User: The target is tRNA-specific adenosine deaminase from Eubacteriales: MTRDEEFMSAALELAQKAKEAGEVPVGAVVVYDNRIIASAYNRREGDRCAIAHAELLAIEQACAYRGGWRLFGCKLYVTLEPCVMCAGAAINARLDRVVFGAPDLRFGALGSLTDINSLGLNHKLKVTGGVLEEECRALLQEFFRERR

The starting binder is a nanobody: QVQLQESGGGTVQPGGSLKLSCSAAPELTLSRYVVGWFRQAPGQEREFVAGIEQDGGPTYYADSVKGRFTISRDNAMNAVYLQMNSVKAEDTAVYYCAAGFVAAFIRDEEYYIYWGQGTQVTVSS

Predicted structure:
């Protein structure tokens, strides 16, 4: 198992916790120096908060860990391609790299619907997709199938 | 679905010893996780007791148990233990094991994602 796959596997476990809590099953970890410094899963329903996405919660935790808002040297692993909101937060936090599992053809902002890196902002993210893609996709499909 | 299970609780006299075990379902390899022990006495908030980082990483203890309790791992048994020595009346509580990913916040229960159902420890004279 590669290093990226190890970290994505952790994010996938968090996604499973989201599913068990009745949330869209997205999980995220922030990694610094090959250590997980933040972990979160989607909590929009539980927190009654429209922006309580796994990515934002993990970024917030990582900022608390660092004692500041700049996450230089940090990587975000998330089971689903970030939307525009979360991709924008990643740029604003100065993350080095975003790694995602499943592409989000409808809302993904790192190569699917759009690519936020093409907007000429003052920071660019290194992006890797498709890490444990089948596992990440399957969990999402299972969640939505159960709700039809 | 039970993912962590505590065992070894019971009644012990002050000054005695007790060993708690935390075991995990086969799909959870505990060496990949930060593992913590927490306890809750009646009418009190749950508090951190001891923690151990992933694999062979460092151990951590609440001031109230330092020198008396020891946390350890047994990777072959997929288990984590809490050795409780020189127990006191104030150690009476339900003891929970928990697992998570974030070592930096090992004392904070909010960073743990798997929890056991708890085991009662009663210190009685």

Where do they meet?

Advisor: The site spans helical target residues, including A10, E13, L14, K17, Q61 and Y65, and a strand from R35 to S39. The nanobody reaches it mainly through CDR3, with Y33 contributing from CDR1. Numbering is sequential along each chain, not an antibody scheme. All structures and binding changes here are predictions, not measurements.

User: What does F101L do in the binder's CDR3?

Advisor: F101L is predicted to be strongly deleterious. F101 rests against the target's A10, E13, L14 and I36, bridging helix and strand, whereas the leucine variant has no reliable placement. Leucine is also hydrophobic, so the ring's size or flatness probably matters. F101 stays.

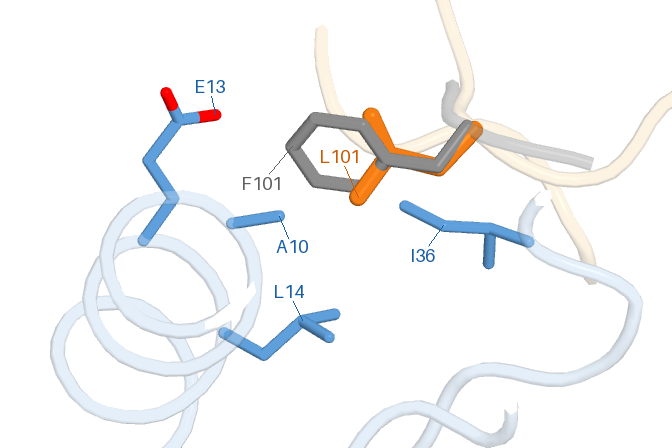
F101L is shown with the old side chain gray, the new one orange, and target residues A10, E13, L14 and I36 blue. These views use one predicted model apiece and draw its polar contacts as dashes; the text follows the consensus of the predictions, so the two can differ.

User: What about F105N, in the same loop?

Advisor: This variant comes out far behind in the prediction. F105 lies against the target's Y65, and with asparagine the binding arrangement becomes uncertain. A polar amide may be poorly suited to that aromatic neighborhood, and the replacement is dropped.

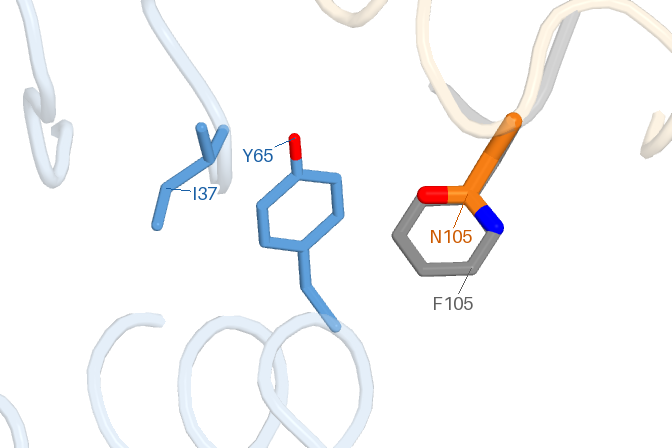
F105N is overlaid on the earlier design's pose, beside target I37 and Y65.

User: And Y33H in CDR1?

Advisor: Y33H is expected to help. Tyrosine both hydrogen-bonds to the target's E13 and presses against it, while histidine keeps only the hydrogen bond. The smaller ring may reach the carboxylate more comfortably. This variant becomes the parent sequence, on which further replacements are made.

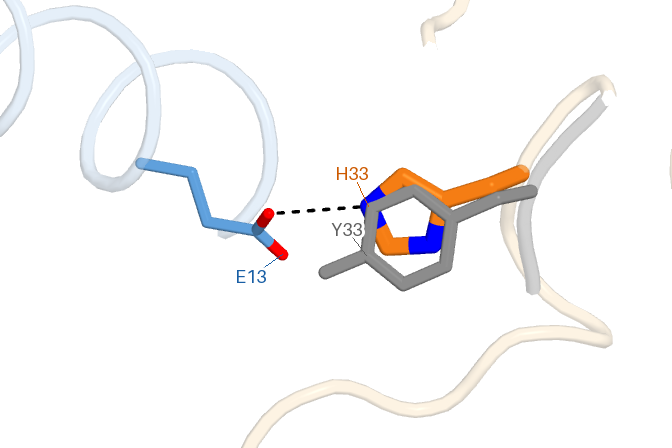
Y33H appears next to target E13.

User: How do E53D in CDR2 and A104H in CDR3 fare together?

Advisor: The pair is predicted to be beneficial. Aspartate preserves the salt bridge to the target's R35 with a shorter side chain, and histidine offers a ring to the target's Y65, where alanine offers only a methyl group. Meanwhile, the binder's V102 loses contact with target S39. Neither replacement can be credited alone, and both enter the parent sequence.

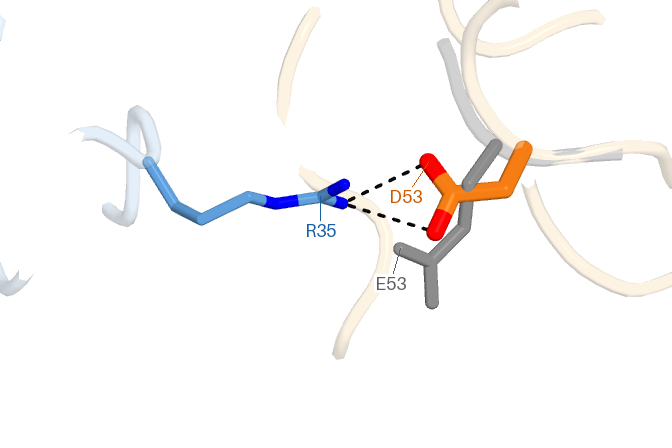
E53D is shown with target R35.

User: Does Q54S, next door in CDR2, change anything?

Advisor: Q54S is predicted to be neutral. Glutamine and serine both merely graze the target's R35, so shortening this polar side chain seems to cost little and add little. The parent sequence keeps Q54.

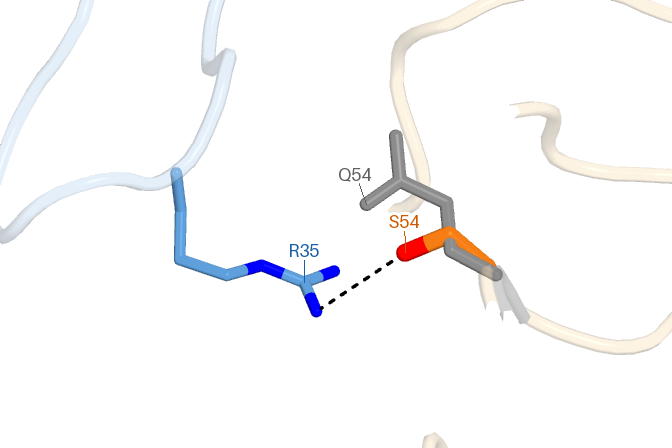
Q54S is drawn near target R35.

User: What if R32G in CDR1 is combined with F101D?

Advisor: That variant is predicted to bind far worse. R32 only brushes the target's E6, while F101 contacts A10, E13, L14, I36 and, in this parent sequence, S39. No dependable complex emerges afterward. A carboxylate among hydrophobic residues and near E13 is a plausible cause, though glycine could contribute. Neither replacement is kept.

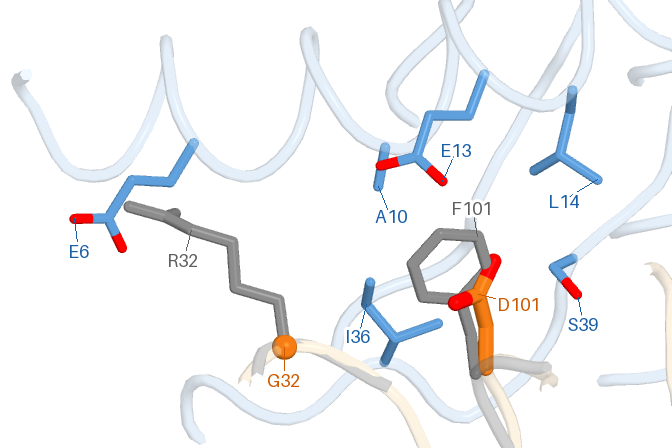
R32G and F101D are overlaid on the earlier pose, with target E6, A10, E13, L14, I36 and S39.

User: How does Y111F in CDR3 compare?

Advisor: It ranks level with the parent sequence. Either ring lies against the target's Q61, suggesting that the tyrosine hydroxyl adds little in this setting. The replacement is not carried forward.

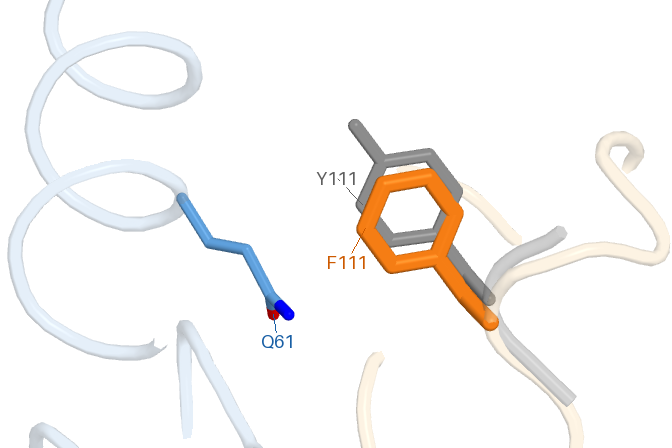
Y111F is shown beside target Q61.

User: What happens with F101V?

Advisor: F101V is expected to hurt badly. The phenylalanine's contacts across the target's helix and strand give way to an uncertain pose. Valine is nonpolar but short and branched, and probably cannot span the same surface. The parent sequence stands.

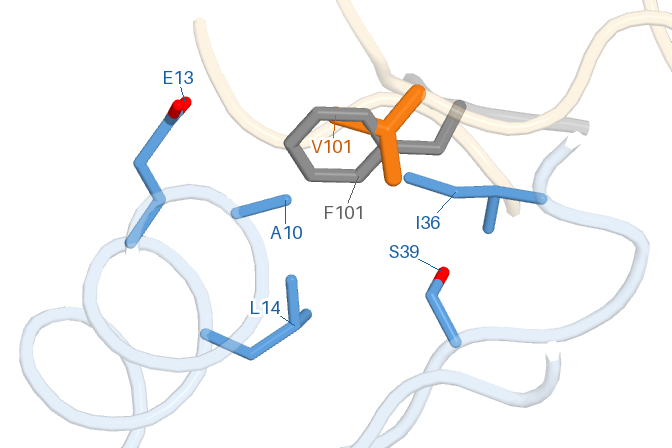
F101V appears among target A10, E13, L14, I36 and S39.

User: And D53N with F101P?

Advisor: Together they rank far lower, and both are discarded. Asparagine removes the charge that pairs with the target's R35, while proline removes the aromatic ring from the patch around target L14 and I36 and constrains the loop backbone. The variant has no convincing placement, and the two effects cannot be separated.

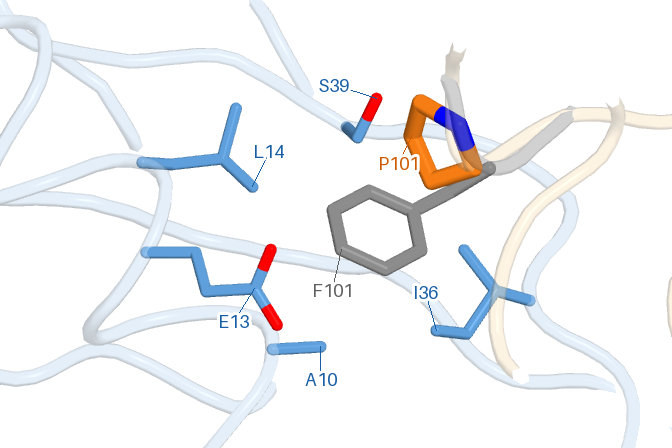
F101P is overlaid on the earlier pose, facing target A10, E13, L14, I36 and S39.

User: What does E109S do in CDR3?

Advisor: Predicted binding is essentially unchanged. Neither glutamate nor serine makes a lasting contact with the target, which may be why losing the charge matters so little. E109 remains.

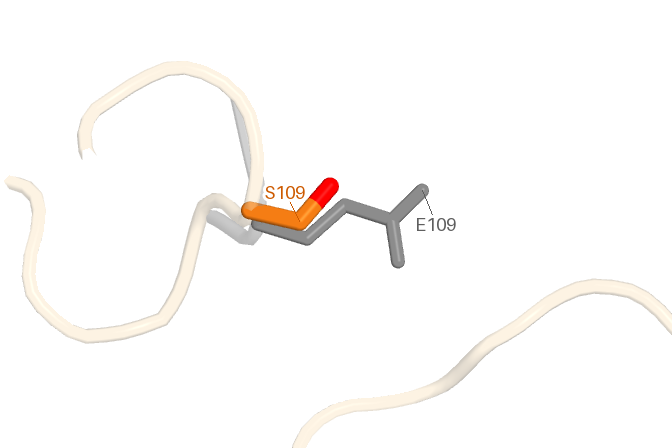
E109S is shown with no target residue close enough to draw.

User: How about Y114I, at the end of CDR3?

Advisor: Y114I is predicted to be deleterious. Tyrosine hydrogen-bonds to the target's E13, whereas isoleucine has no side-chain donor and scarcely reaches it. That lost bond is the likely cost, and the parent sequence retains Y114.

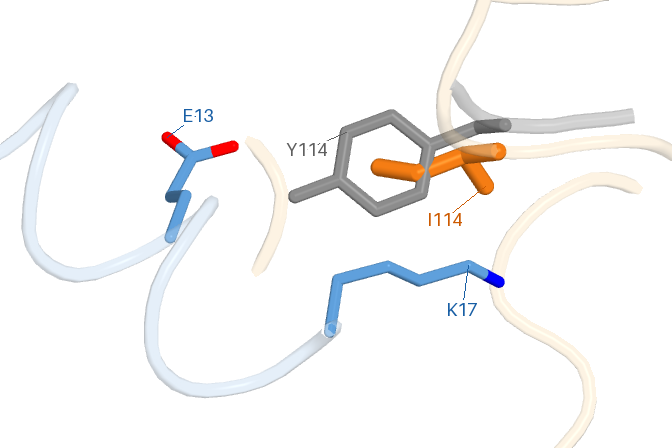
Y114I is drawn with target E13 and K17.

User: What comes of pairing D53Q with F101K?

Advisor: The pair falls far behind in the prediction, with no trustworthy pose. Glutamine cannot maintain the salt bridge to target R35, and lysine brings a flexible, charged chain to the largely nonpolar patch that F101 covers. Either could hurt, and neither is adopted.

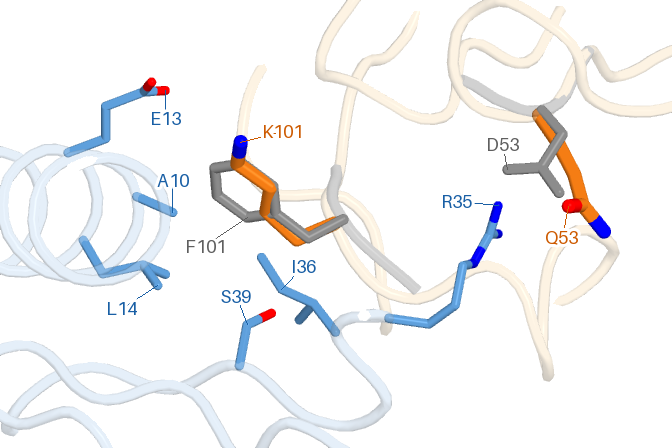
D53Q and F101K are overlaid on the earlier pose, with target A10, E13, L14, R35, I36 and S39.

User: What is the result for F101Y?

Advisor: F101Y is predicted to bind much worse. Tyrosine keeps the ring that meets the target's helix and strand, yet the complex is no longer well defined. The added hydroxyl may lack room, or may be buried without a partner. F101 is retained.

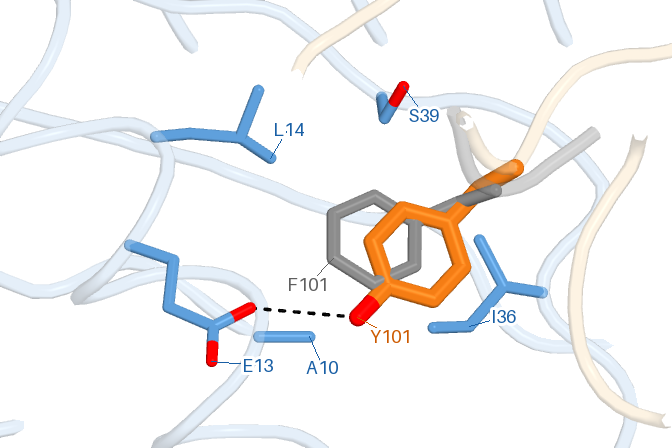
F101Y is shown against target A10, E13, L14, I36 and S39.

User: And F101I?

Advisor: It ranks far below the parent sequence and is set aside. No clear binding arrangement replaces the contacts of F101. Taken with leucine and valine, isoleucine suggests that hydrophobicity alone is insufficient and that this patch prefers a flat, unsubstituted ring.

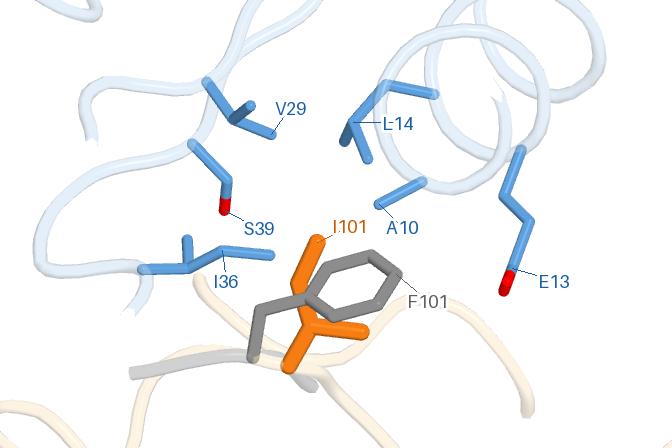
F101I appears with target A10, E13, L14, V29, I36 and S39.

User: How does Y114N fare?

Advisor: Y114N is expected to hurt. The hydrogen bond to target E13 disappears, leaving only glancing contact with E13 and K17. Asparagine can donate hydrogen bonds, so this result and Y114I together suggest that the position needs reach as well as a donor. Y114 stays.

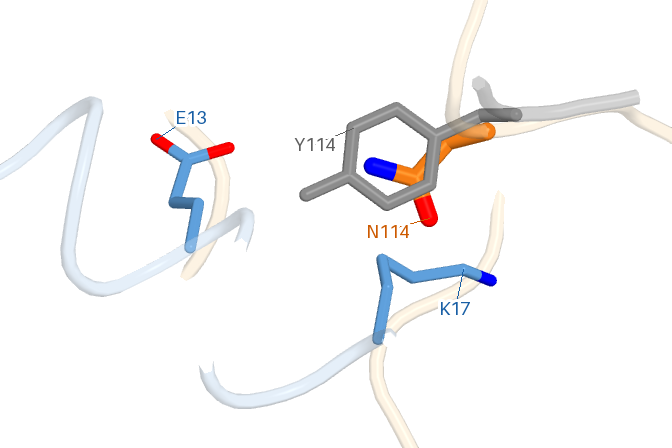
Y114N is shown near target E13 and K17.

User: What about F105G?

Advisor: F105G comes out ahead in the prediction and joins the parent sequence. F105 lies against the target's A64 and Y65, while glycine makes no persistent contact. However, the binder's H104 now settles against target I37 and hydrogen-bonds to its backbone, although F101 loses contact with target S39.

Glycine may give the loop the room or flexibility to bring H104 onto the strand. Asparagine would offer less of that freedom, and the F105N variant also lacks H104, which could account for their opposite outcomes.

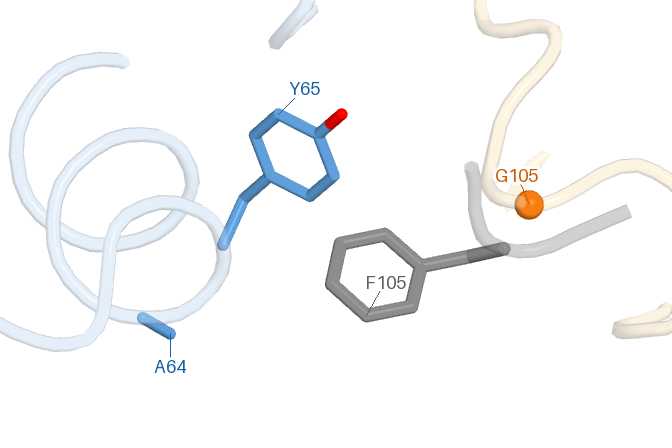
F105G is drawn beside target A64 and Y65.

User: What does H33Y, restoring the starting residue, do now?

Advisor: H33Y is predicted to be strongly deleterious. Histidine hydrogen-bonds to target E13, while the tyrosine variant cannot be placed reliably. The direction agrees with Y33H, but tyrosine makes that bond in the starting design, so the contacts do not explain the size of the drop. The intervening replacements may leave less tolerance for a larger ring. H33 is kept.

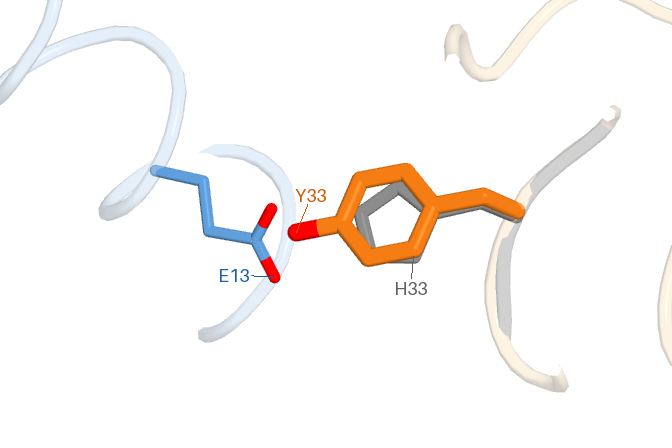
H33Y is overlaid on the earlier pose, next to target E13.

User: And Y111F on the present parent sequence?

Advisor: Here Y111F is predicted to bind better, and it is carried forward. Both rings again rest against the target's Q61, so that contact does not account for the gain. Since the same replacement is neutral before F105G, its effect may depend on how CDR3 is arranged.

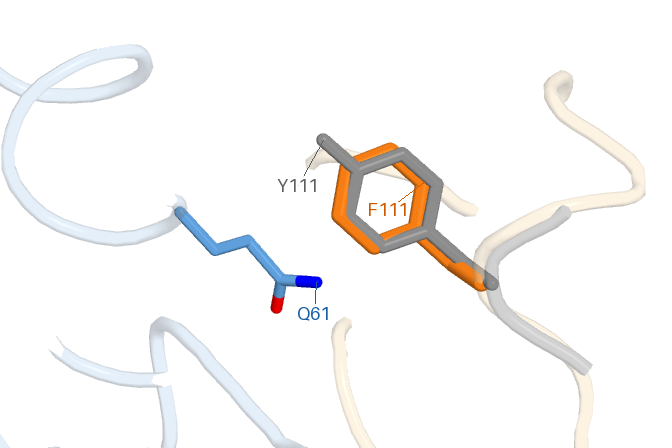
Y111F appears alongside target Q61.

User: Which design ranks highest overall?

Advisor: The variant carrying Y33H, E53D, A104H, F105G and Y111F does. It is predicted to bind far better than the starting nanobody, and its interface is modelled with confidence.

Its sequence is: QVQLQESGGGTVQPGGSLKLSCSAAPELTLSRHVVGWFRQAPGQEREFVAGIDQDGGPTYYADSVKGRFTISRDNAMNAVYLQMNSVKAEDTAVYYCAAGFVAHGIRDEEFYIYWGQGTQVTVSS

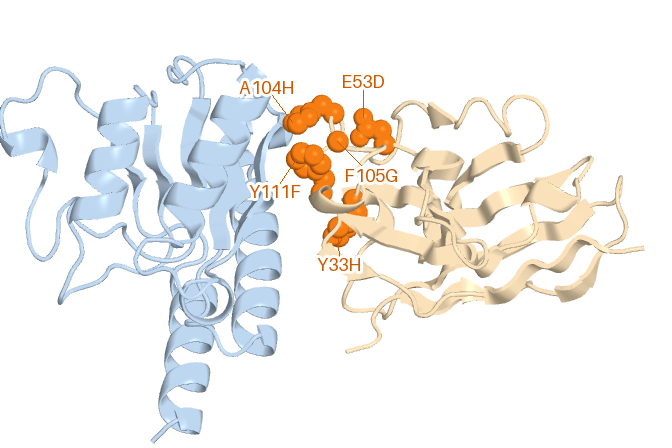
The whole final complex shows the target in pale blue and the binder in pale orange, with side chains that differ from the start as orange spheres.

User: What does this target want from a binder?

Advisor: Above all, the predictions favor phenylalanine at binder position 101, covering target A10, E13, L14 and I36. They also favor hydrogen-bond donors of suitable length for target E13, namely a compact histidine at 33 and a long tyrosine at 114.

Along the target's strand, the preferred design pairs an acidic D53 with R35 and sets H104 against I37 and the helical Y65, apparently aided by glycine at 105. D53 and H104 arrive together, so their separate value is unknown. A ring at 111 meets target Q61, with phenylalanine preferred once G105 is present. The binder's V102 adds nonpolar contact with target I37 and A38, and its I113 touches target L14 and makes a backbone hydrogen bond to K17, though no variant tests either position.

The predictions argue against aliphatic residues or tyrosine at 101, and charged residues and proline there also fare poorly, albeit in paired replacements. They likewise disfavor shorter side chains at 114, a return to tyrosine at 33 and, at least in the starting loop, asparagine at 105. Serine at 54 or 109, where contact is faint or absent, brings no predicted gain.